# Designing a minibinder against a Yersinia KdgM porin

An arginine, with a tyrosine nearby, projects from the β-sheet of our target, an oligogalacturonate-specific KdgM family porin from Yersinia. The 82-residue starting binder lays one strand along that sheet's edge and a helix across its face.

Target sequence: PGFSLDSTSDSNNYRPYIRGKVAFTDDFSTSLRYRPYYKRNQPAQTKSTEKGHEFTMLFAYNFLKDYSAEYELNYKKSEDEILANKEKYEWAHDVKIAYKWDKNWKPYMAIGNVPGSKVTDERQTRYRVGIQYSFG

Starting binder: GEVEEEFAEVAERQLQHVEDEAEDMAEEVEKTGKSIIQFELTVYPNGEGYLFLFFSITIPIYHKGHVVVFVLQVAVPVKVHN

A model of the two together, with the target as the first chain:
């Protein structure tokens, strides 16, 4: 289990979480994270509260010896506020493929489909490319 | 305006993504005992791009049977213009 906090001059955001993982085979696993959130906005003239529930499901596959793929599904359900799709809920999707180049280096790329803004009410495609270096 | 508001919402969403990745890396560091540095470029279709450097470095300190882990996280957003 874990807990995260962040704070700004205008808000406090509290997001404790619980995560469970099940390895069905040596090459396939899934995990589920439940993260309730409570964010208190305290601008100088207005106070507001954003609260709700976030669920994250991850499916992870290993293949071809050194490759891995992950599918991540995120669901957010607000209790009161309208989210970016003008609903009290939103979904996000992401697919990542990584290659274990050696024991230290793991380049990856990903494509996601995430909620847009409250203004446009359009979903956005998100592209990511990166590399992870592990040591110690 | 609407453009500035949309930009702020995308930036906030990107910060949430960074925080989520940092949590995942911290868990991986705790599980494996290894430190991780990660570089990531994120690009959105509206032309905005972000470059992030992530650290998750484990520094174990043993005191009366406790282990204290310090995690350093750095994110550097860089906007990409058309």
């Amino acid at each position: 289990p874990g807990f995260s906090l962040d704070s700004t001059s205008d808000s406090n955001n509290y997001r404790p979480y619980i995560r469970g993982k099940v390895a069905f085979t040596d090459d396939f696993s899934t995990s589920l994270r439940y993260r309730p959130y409570y964010k208190r906005n305290q601008p100088a003239q207005t106070k507001s509260t954003e609260k709700g529930h976030e669920f994250t499901m991850l499916f992870a596959y290993n293949f071809l010896k050194d490759y891995s793929a992950e599918y991540e599904l995120n669901y957010k359900k607000s209790e009161d506020e309208i989210l970016a799709n003008k609903e009290k809920y939103e979904w996000a999707h992401d697919v990542k493929i990584a290659y274990k180049w050696d024991k230290n280096w793991k380049p990856y790329m990903a494509i996601g489909n995430v909620p847009g803004s409250k203004v446009t009410d359009e979903r956005q495609t998100r592209y990511r490319v990166g590399i992870q270096y592990s040591f110690g | 305006g609407e453009v500035e508001e949309e930009f702020a919402e995308v930036a906030e969403r990107q910060l949430q993504h960074v925080e989520d990745e940092a949590e995942d890396m911290a868990e991986e560091v705790e599980k494996t005992g290894k430190s991780i540095i990660q570089f990531e470029l994120t690009v959105y279709p509206n032309g905005e791009g972000y470059l992030f450097l992530f650290f998750s470095i484990t520094i174990p300190i043993y005191h009366k049977g406790h282990v204290v882990v310090f995690v350093l996280q750095v994110a550097v957003p860089v906007k990409v213009h058309n």

None of these binders has been made or assayed, so every structure and outcome is a prediction. Each mutant alters the best design so far, and substitutions always refer to the binder.

## Mutant 1

Q: What does E9L+E40P do? Helix residue Glu9 hydrogen-bonds to the backbone of target Lys118, while strand residue Glu40 hydrogen-bonds to target Tyr108 and salt-bridges Arg128.

A: The mutant is predicted to bind worse. Leu9 rests on target Ser117, and Pro40 loses both polar links. Proline also lacks a backbone NH, so it probably suits the strand poorly.

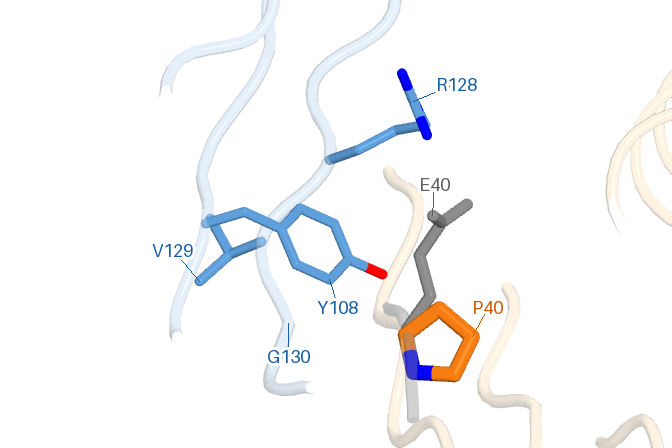
E40P near target Tyr108 and Arg128, with the old side chain gray, the new one orange and target residues blue. Dashes in these pictures mark polar contacts in a single prediction; a bond that most other predictions lack is treated as absent in the text.

## Mutant 2

Q: How about E9M+Q38G+Y44R? Glu9 touches target Lys118. On the strand, Gln38 hydrogen-bonds to target Tyr108 and Gln132, and Tyr44 lies against target Gln124 and Arg126.

A: It outperforms in silico and becomes the best design so far. Met9 spreads along the target's Gly116–Lys118 loop, plausibly offsetting Gly38's lost hydrogen bonds and Arg44's like charge beside target Arg126.

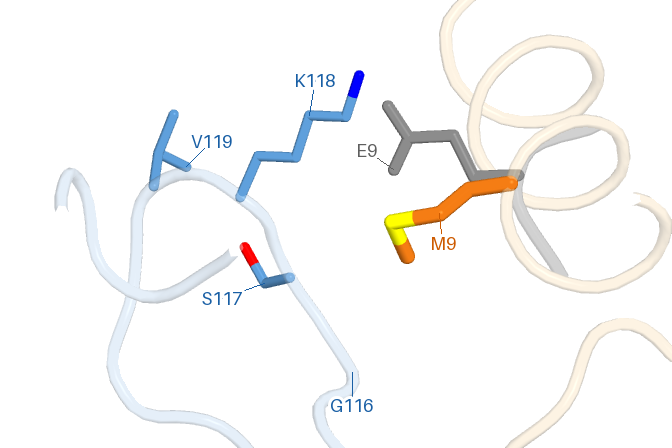
E9M beside the target loop from Gly116 to Val119.

## Mutant 3

Q: What follows from R13Y+I36R+R44M? Helix residue Arg13 engages target Leu83, Glu90 and Pro115. Strand residue Ile36 touches target Gln132, and Arg44 touches target Arg126.

A: Predicted binding is far worse, with no reliable placement of the binder. Tyrosine cannot keep Arg13's salt bridge to Glu90, one possible cause.

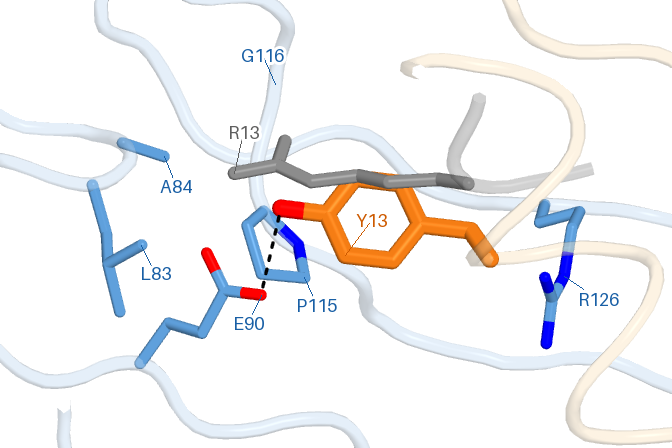
R13Y near target Leu83, Glu90 and Pro115.

## Mutant 4

Q: And L15M+E27K, both in the helix? Leu15 has no lasting target contact, while Glu27 salt-bridges target Arg19.

A: This pair underperforms badly in silico and yields no trustworthy complex. Lys27 would presumably turn attraction to Arg19 into repulsion.

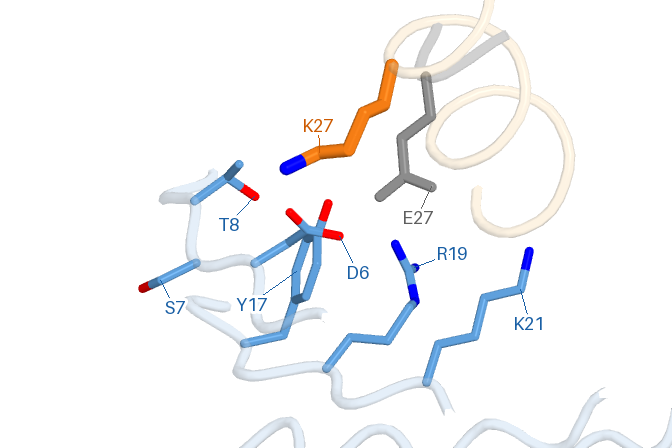
E27K near target Tyr17 and Arg19.

## Mutant 5

Q: What happens with D20Q+L41Q? Helix residue Asp20 salt-bridges target Arg33 and Arg35, and Leu41 pairs its backbone with target Val129.

A: The mutant is predicted to bind far worse, and its position is uncertain. Losing the acid or making the strand more polar could each contribute.

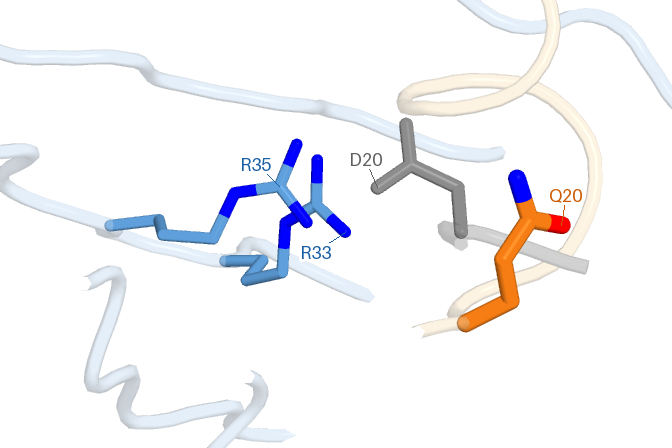
D20Q beside target Arg33 and Arg35.

## Mutant 6

Q: How does M9S+F39L fare? Met9 lines the target's Gly116–Lys118 loop, and Phe39 meets target Ile131 through both backbone and side chain.

A: It does far worse in silico, with no dependable binding geometry. Both side chains shrink, so lost packing is a plausible explanation.

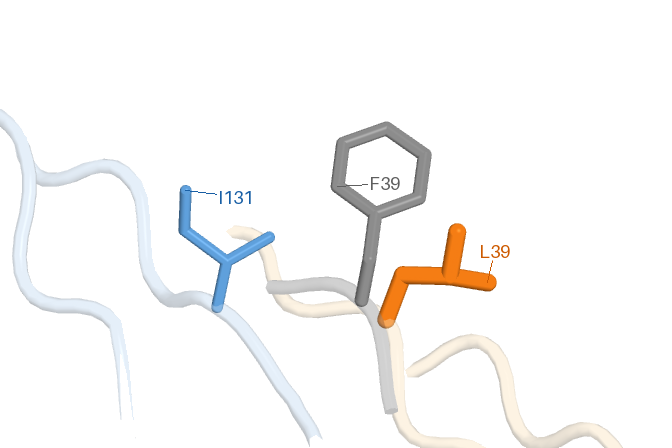
F39L beside target Ile131.

## Mutant 7

Q: What about S35K+R44K, at opposite ends of the strand? Ser35 pairs with and rests against target Phe135, while Arg44 touches target Arg126.

A: Predicted binding falls sharply, and the binder finds no convincing position. The added positive charge may suit this arginine-rich target poorly, but the contacts leave the cause open.

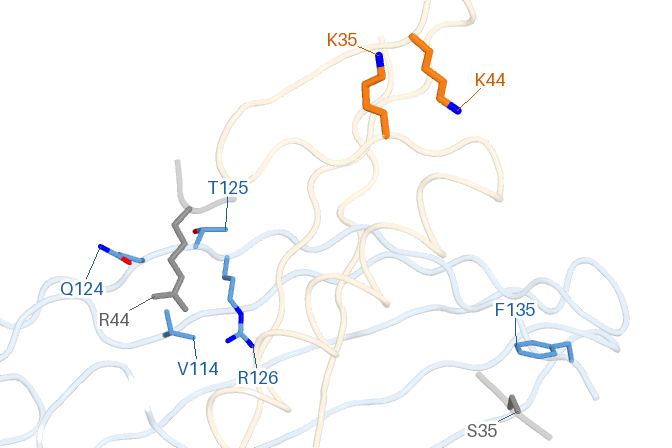
S35K and R44K laid onto the earlier design's pose, near target Phe135 and Arg126.

## Mutant 8

Q: What does R13N+L15I change? Arg13 engages target Leu83, Glu90 and Pro115, whereas Leu15 has no regular partner.

A: The mutant is predicted to bind much worse. Asn13 only grazes target Pro115 and Arg126, and Ile15 gains nothing. As with Tyr13, the missing bridge to Glu90 is a likely factor.

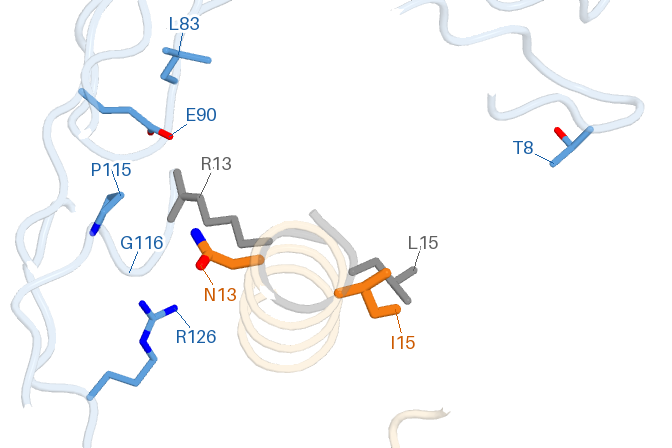
R13N and L15I, with target Glu90, Pro115 and Arg126.

## Mutant 9

Q: What if G38Q+R44Y restores the starting residues? Gly38 only brushes target Ile131 and Gln132, and Arg44 sits against target Arg126.

A: It outperforms in silico and is carried forward. Gln38 regains its hydrogen bonds to target Tyr108 and Gln132, and Tyr44 covers target Gln124 and Arg126, presumably without the repulsion. Only E9M now differs from the start, which isolates it as a predicted gain.

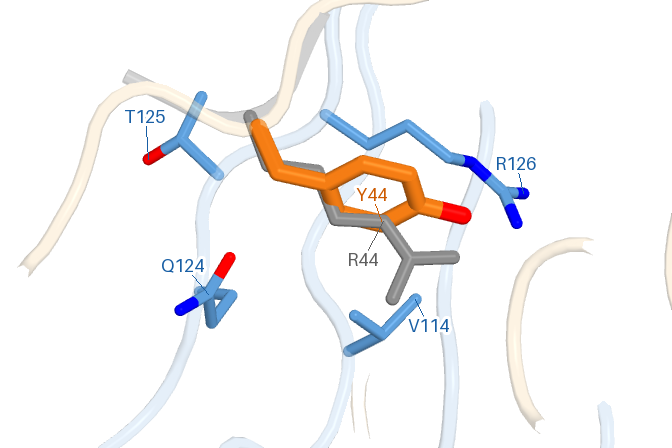
R44Y beside target Gln124 and Arg126.

## Mutant 10

Q: How about Q16E+L41F? Helix residue Gln16 skims target Arg35 and Glu54, and Leu41 pairs with target Val129.

A: Predicted binding is about the same, so neither is kept. Glu16 bridges to target Lys76 but approaches target Glu90, effects that may cancel. Phe41 preserves the backbone pairing.

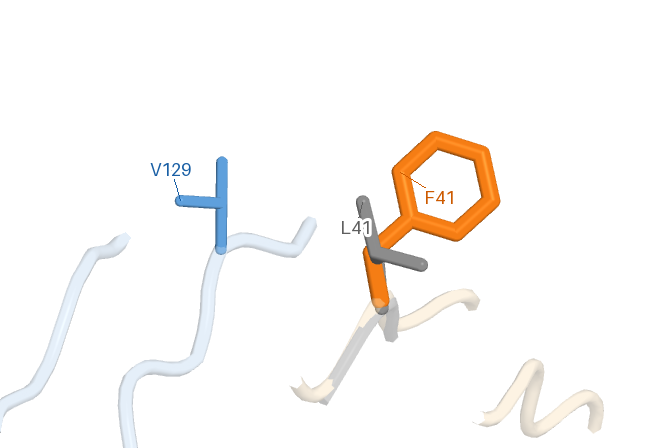
L41F beside target Val129.

## Mutant 11

Q: What comes of E23Q+L41K? Helix residue Glu23 salt-bridges target Arg15, Arg33 and Arg35 and touches Tyr17. Leu41 pairs with target Val129.

A: This mutant underperforms in silico. Gln23 retains only the Tyr17 contact, while Lys41 stays paired. Either the lost bridges or a charge beside hydrophobic Val129 might be responsible.

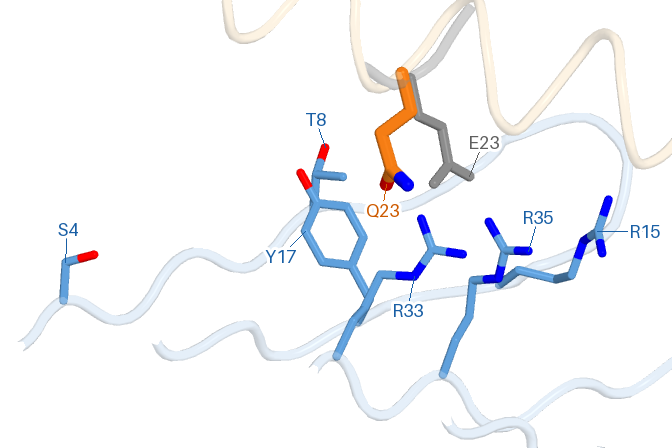
E23Q among target Arg15, Tyr17, Arg33 and Arg35.

## Mutant 12

Q: And E6S+E27Q+E28K, all in the helix? Glu6 and Glu28 graze target Gln124 and Gln132, respectively. Glu27 hydrogen-bonds to target Tyr17 and salt-bridges Arg19.

A: It is predicted to bind far worse. Ser6 makes little contact, Gln27 keeps hydrogen bonds but no salt bridge, and Lys28 approaches target Lys106. The helix probably now matches the target's positive charge less well.

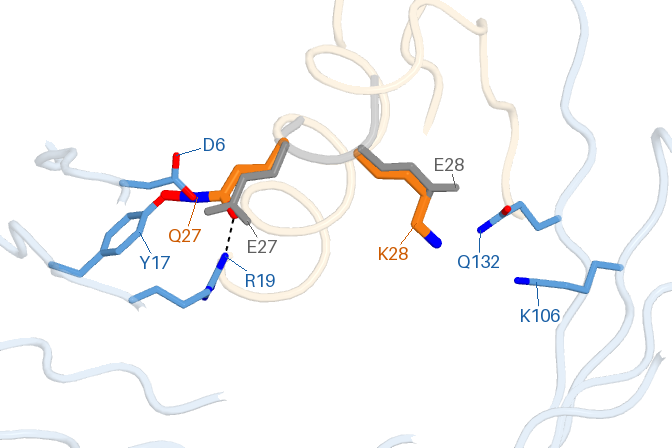
E27Q and E28K near target Tyr17, Arg19 and Lys106.

## Mutant 13

Q: What does M9D+E28D+F39L do? Met9 lies along target Pro115–Lys118, Glu28 brushes target Gln132, and Phe39 pairs with target Ile131.

A: Predicted binding worsens. Asp9 hydrogen-bonds to the backbone of target Lys118 but covers less of the loop, a plausible cost. Asp28 loses touch, and Leu39 stays paired.

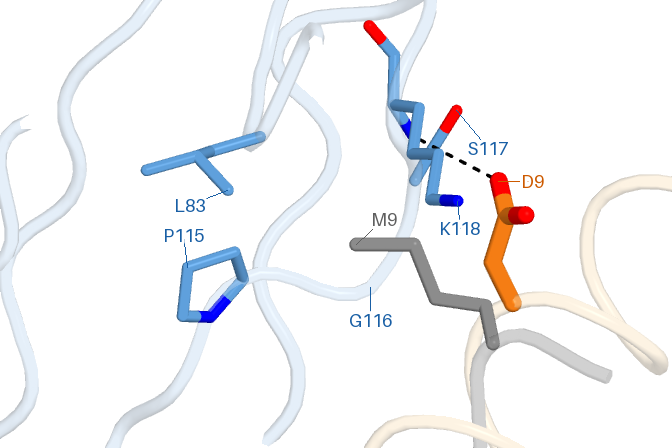
M9D beside target Pro115 through Lys118.

## Mutant 14

Q: How does E12D+F39M compare? Helix residue Glu12 sits near the like-charged target Glu50, and Phe39 pairs with target Ile131.

A: It underperforms in silico. Asp12 has no lasting contact, and Met39 keeps the pairing. Some binder packing on target Gln124 and Tyr127 disappears, but the local contacts offer no clear explanation.

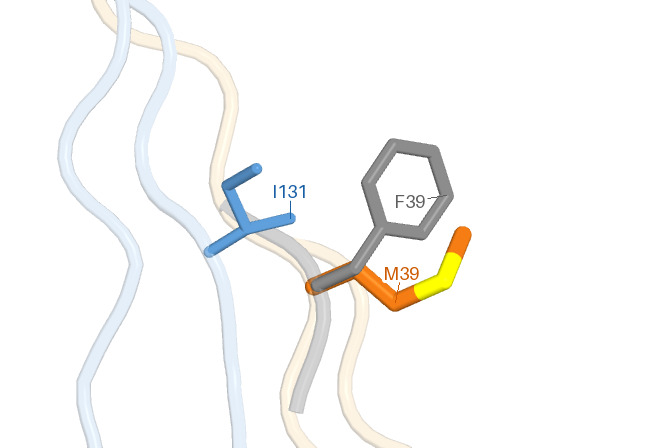
F39M beside target Ile131.

## Mutant 15

Q: What about Q38S+F39L? Gln38 hydrogen-bonds to target Tyr108 and Gln132, and Phe39 pairs with target Ile131.

A: The mutant holds level in silico and is not kept. Ser38 loses those hydrogen bonds, while Leu39 stays paired. Gln38 thus seems dispensable here, and leucine's apparent tolerance points toward the accompanying substitutions in mutants 6 and 13.

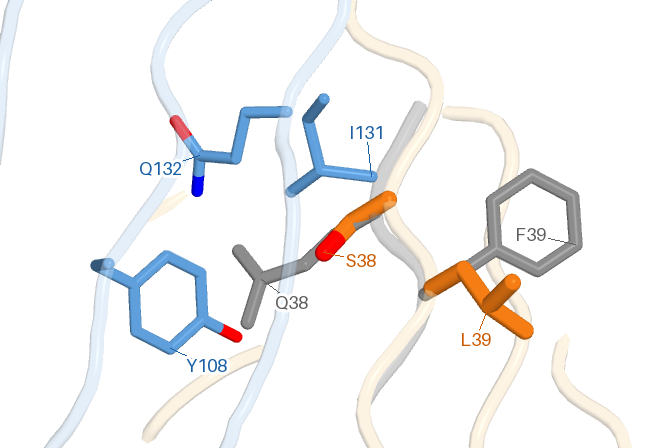
F39L and Q38S near target Tyr108, Ile131 and Gln132.

## Mutant 16

Q: What happens with F39I+E40D+L41F? Phe39 and Leu41 pair with target Ile131 and Val129, while Glu40 engages target Tyr108 and Arg128.

A: It is predicted to bind far worse. The pairing and polar links survive, though the shorter Asp40 no longer lies against Tyr108 and packing slips at both strand ends. Since Phe41 was tolerated earlier, Asp40 or Ile39 is the likelier cause.

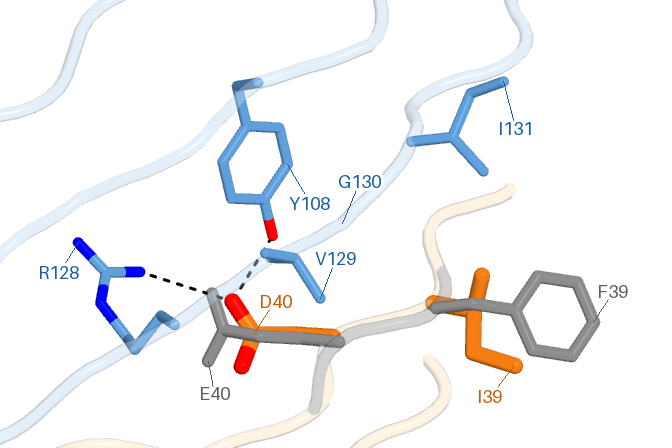
E40D and F39I near target Tyr108, Arg128 and Ile131.

## Mutant 17

Q: And I36K+G47K? Ile36 rests on target Gln132, and Gly47, in the loop after the strand, has no consistent contact.

A: This pair is predicted to bind better and is carried forward. Lys36 hydrogen-bonds to target Gln132 and reaches Ser134, while Lys47 salt-bridges target Glu122. Both find polar partners, so either could account for the gain.

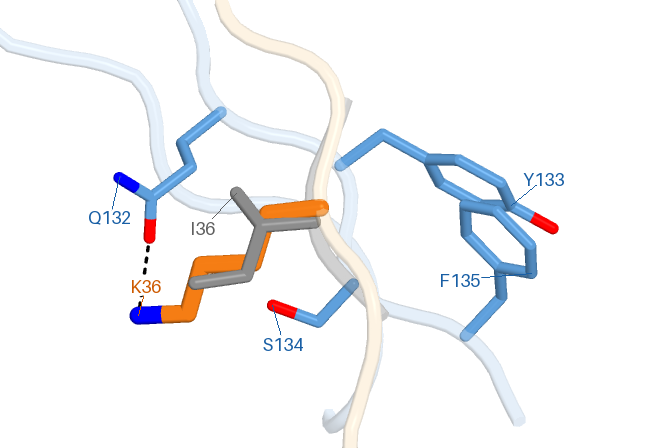
I36K beside target Gln132 and Ser134.

## Mutant 18

Q: What does E21K+E23I do in the helix? Glu21 salt-bridges target Arg128, and Glu23 bridges target Arg35 while sitting near Asp10.

A: Predicted binding is essentially unchanged, and neither is kept. Lys21 switches to target Glu72, and Ile23 sheds both a bridge and a repulsion. These trades may balance out.

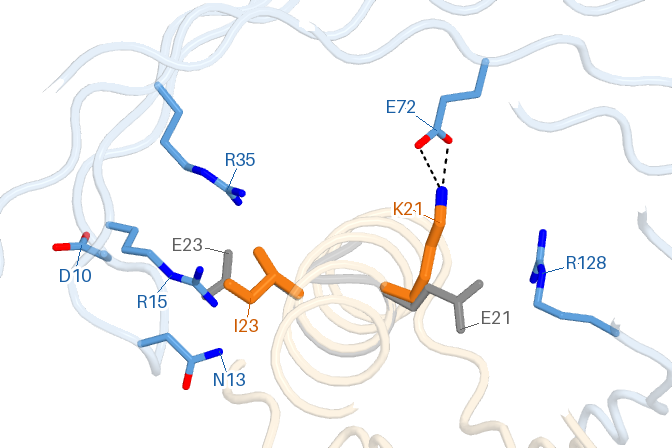
E23I and E21K near target Asp10, Arg35, Glu72 and Arg128.

## What this target wants

The overall best is mutant 17, which carries E9M+I36K+G47K and is predicted to bind far better than the start, with a confidently modelled interface.

Final binder: GEVEEEFAMVAERQLQHVEDEAEDMAEEVEKTGKSKIQFELTVYPNKEGYLFLFFSITIPIYHKGHVVVFVLQVAVPVKVHN

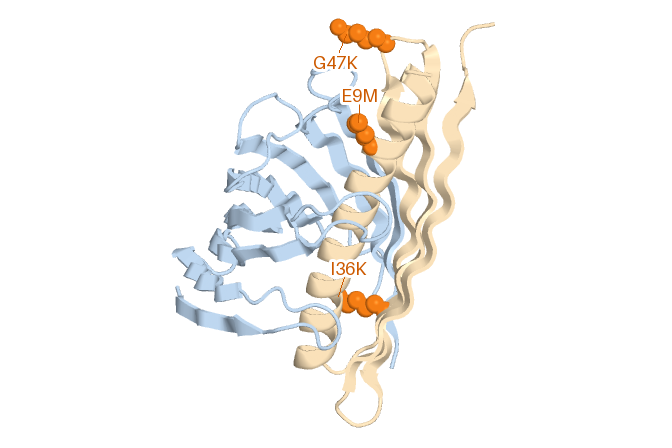
The final complex, with the target pale blue, the binder pale orange and side chains that differ from the start as orange spheres.

The predictions favor binder residues 35–43 pairing with the target's Tyr127–Phe135 edge. They prefer glutamate at binder position 40, facing target Tyr108 and Arg128, hydrophobic side chains at 39 and 41, and tyrosine at 44. Lysines at 36 and 47 help as a pair.

On the helix, they favor methionine at 9 against the target loop, arginine at 13 for target Glu90, and acids at 20 and 27 for target Arg35 and Arg19. Positions 21 and 23 appear more forgiving, as does 38 on the strand.

Most of these preferences are inferred from combined substitutions. With that caveat, the predictions argue against proline or aspartate at 40, short side chains at 9, polar residues at 41, and lysine at 27, 28 or 35.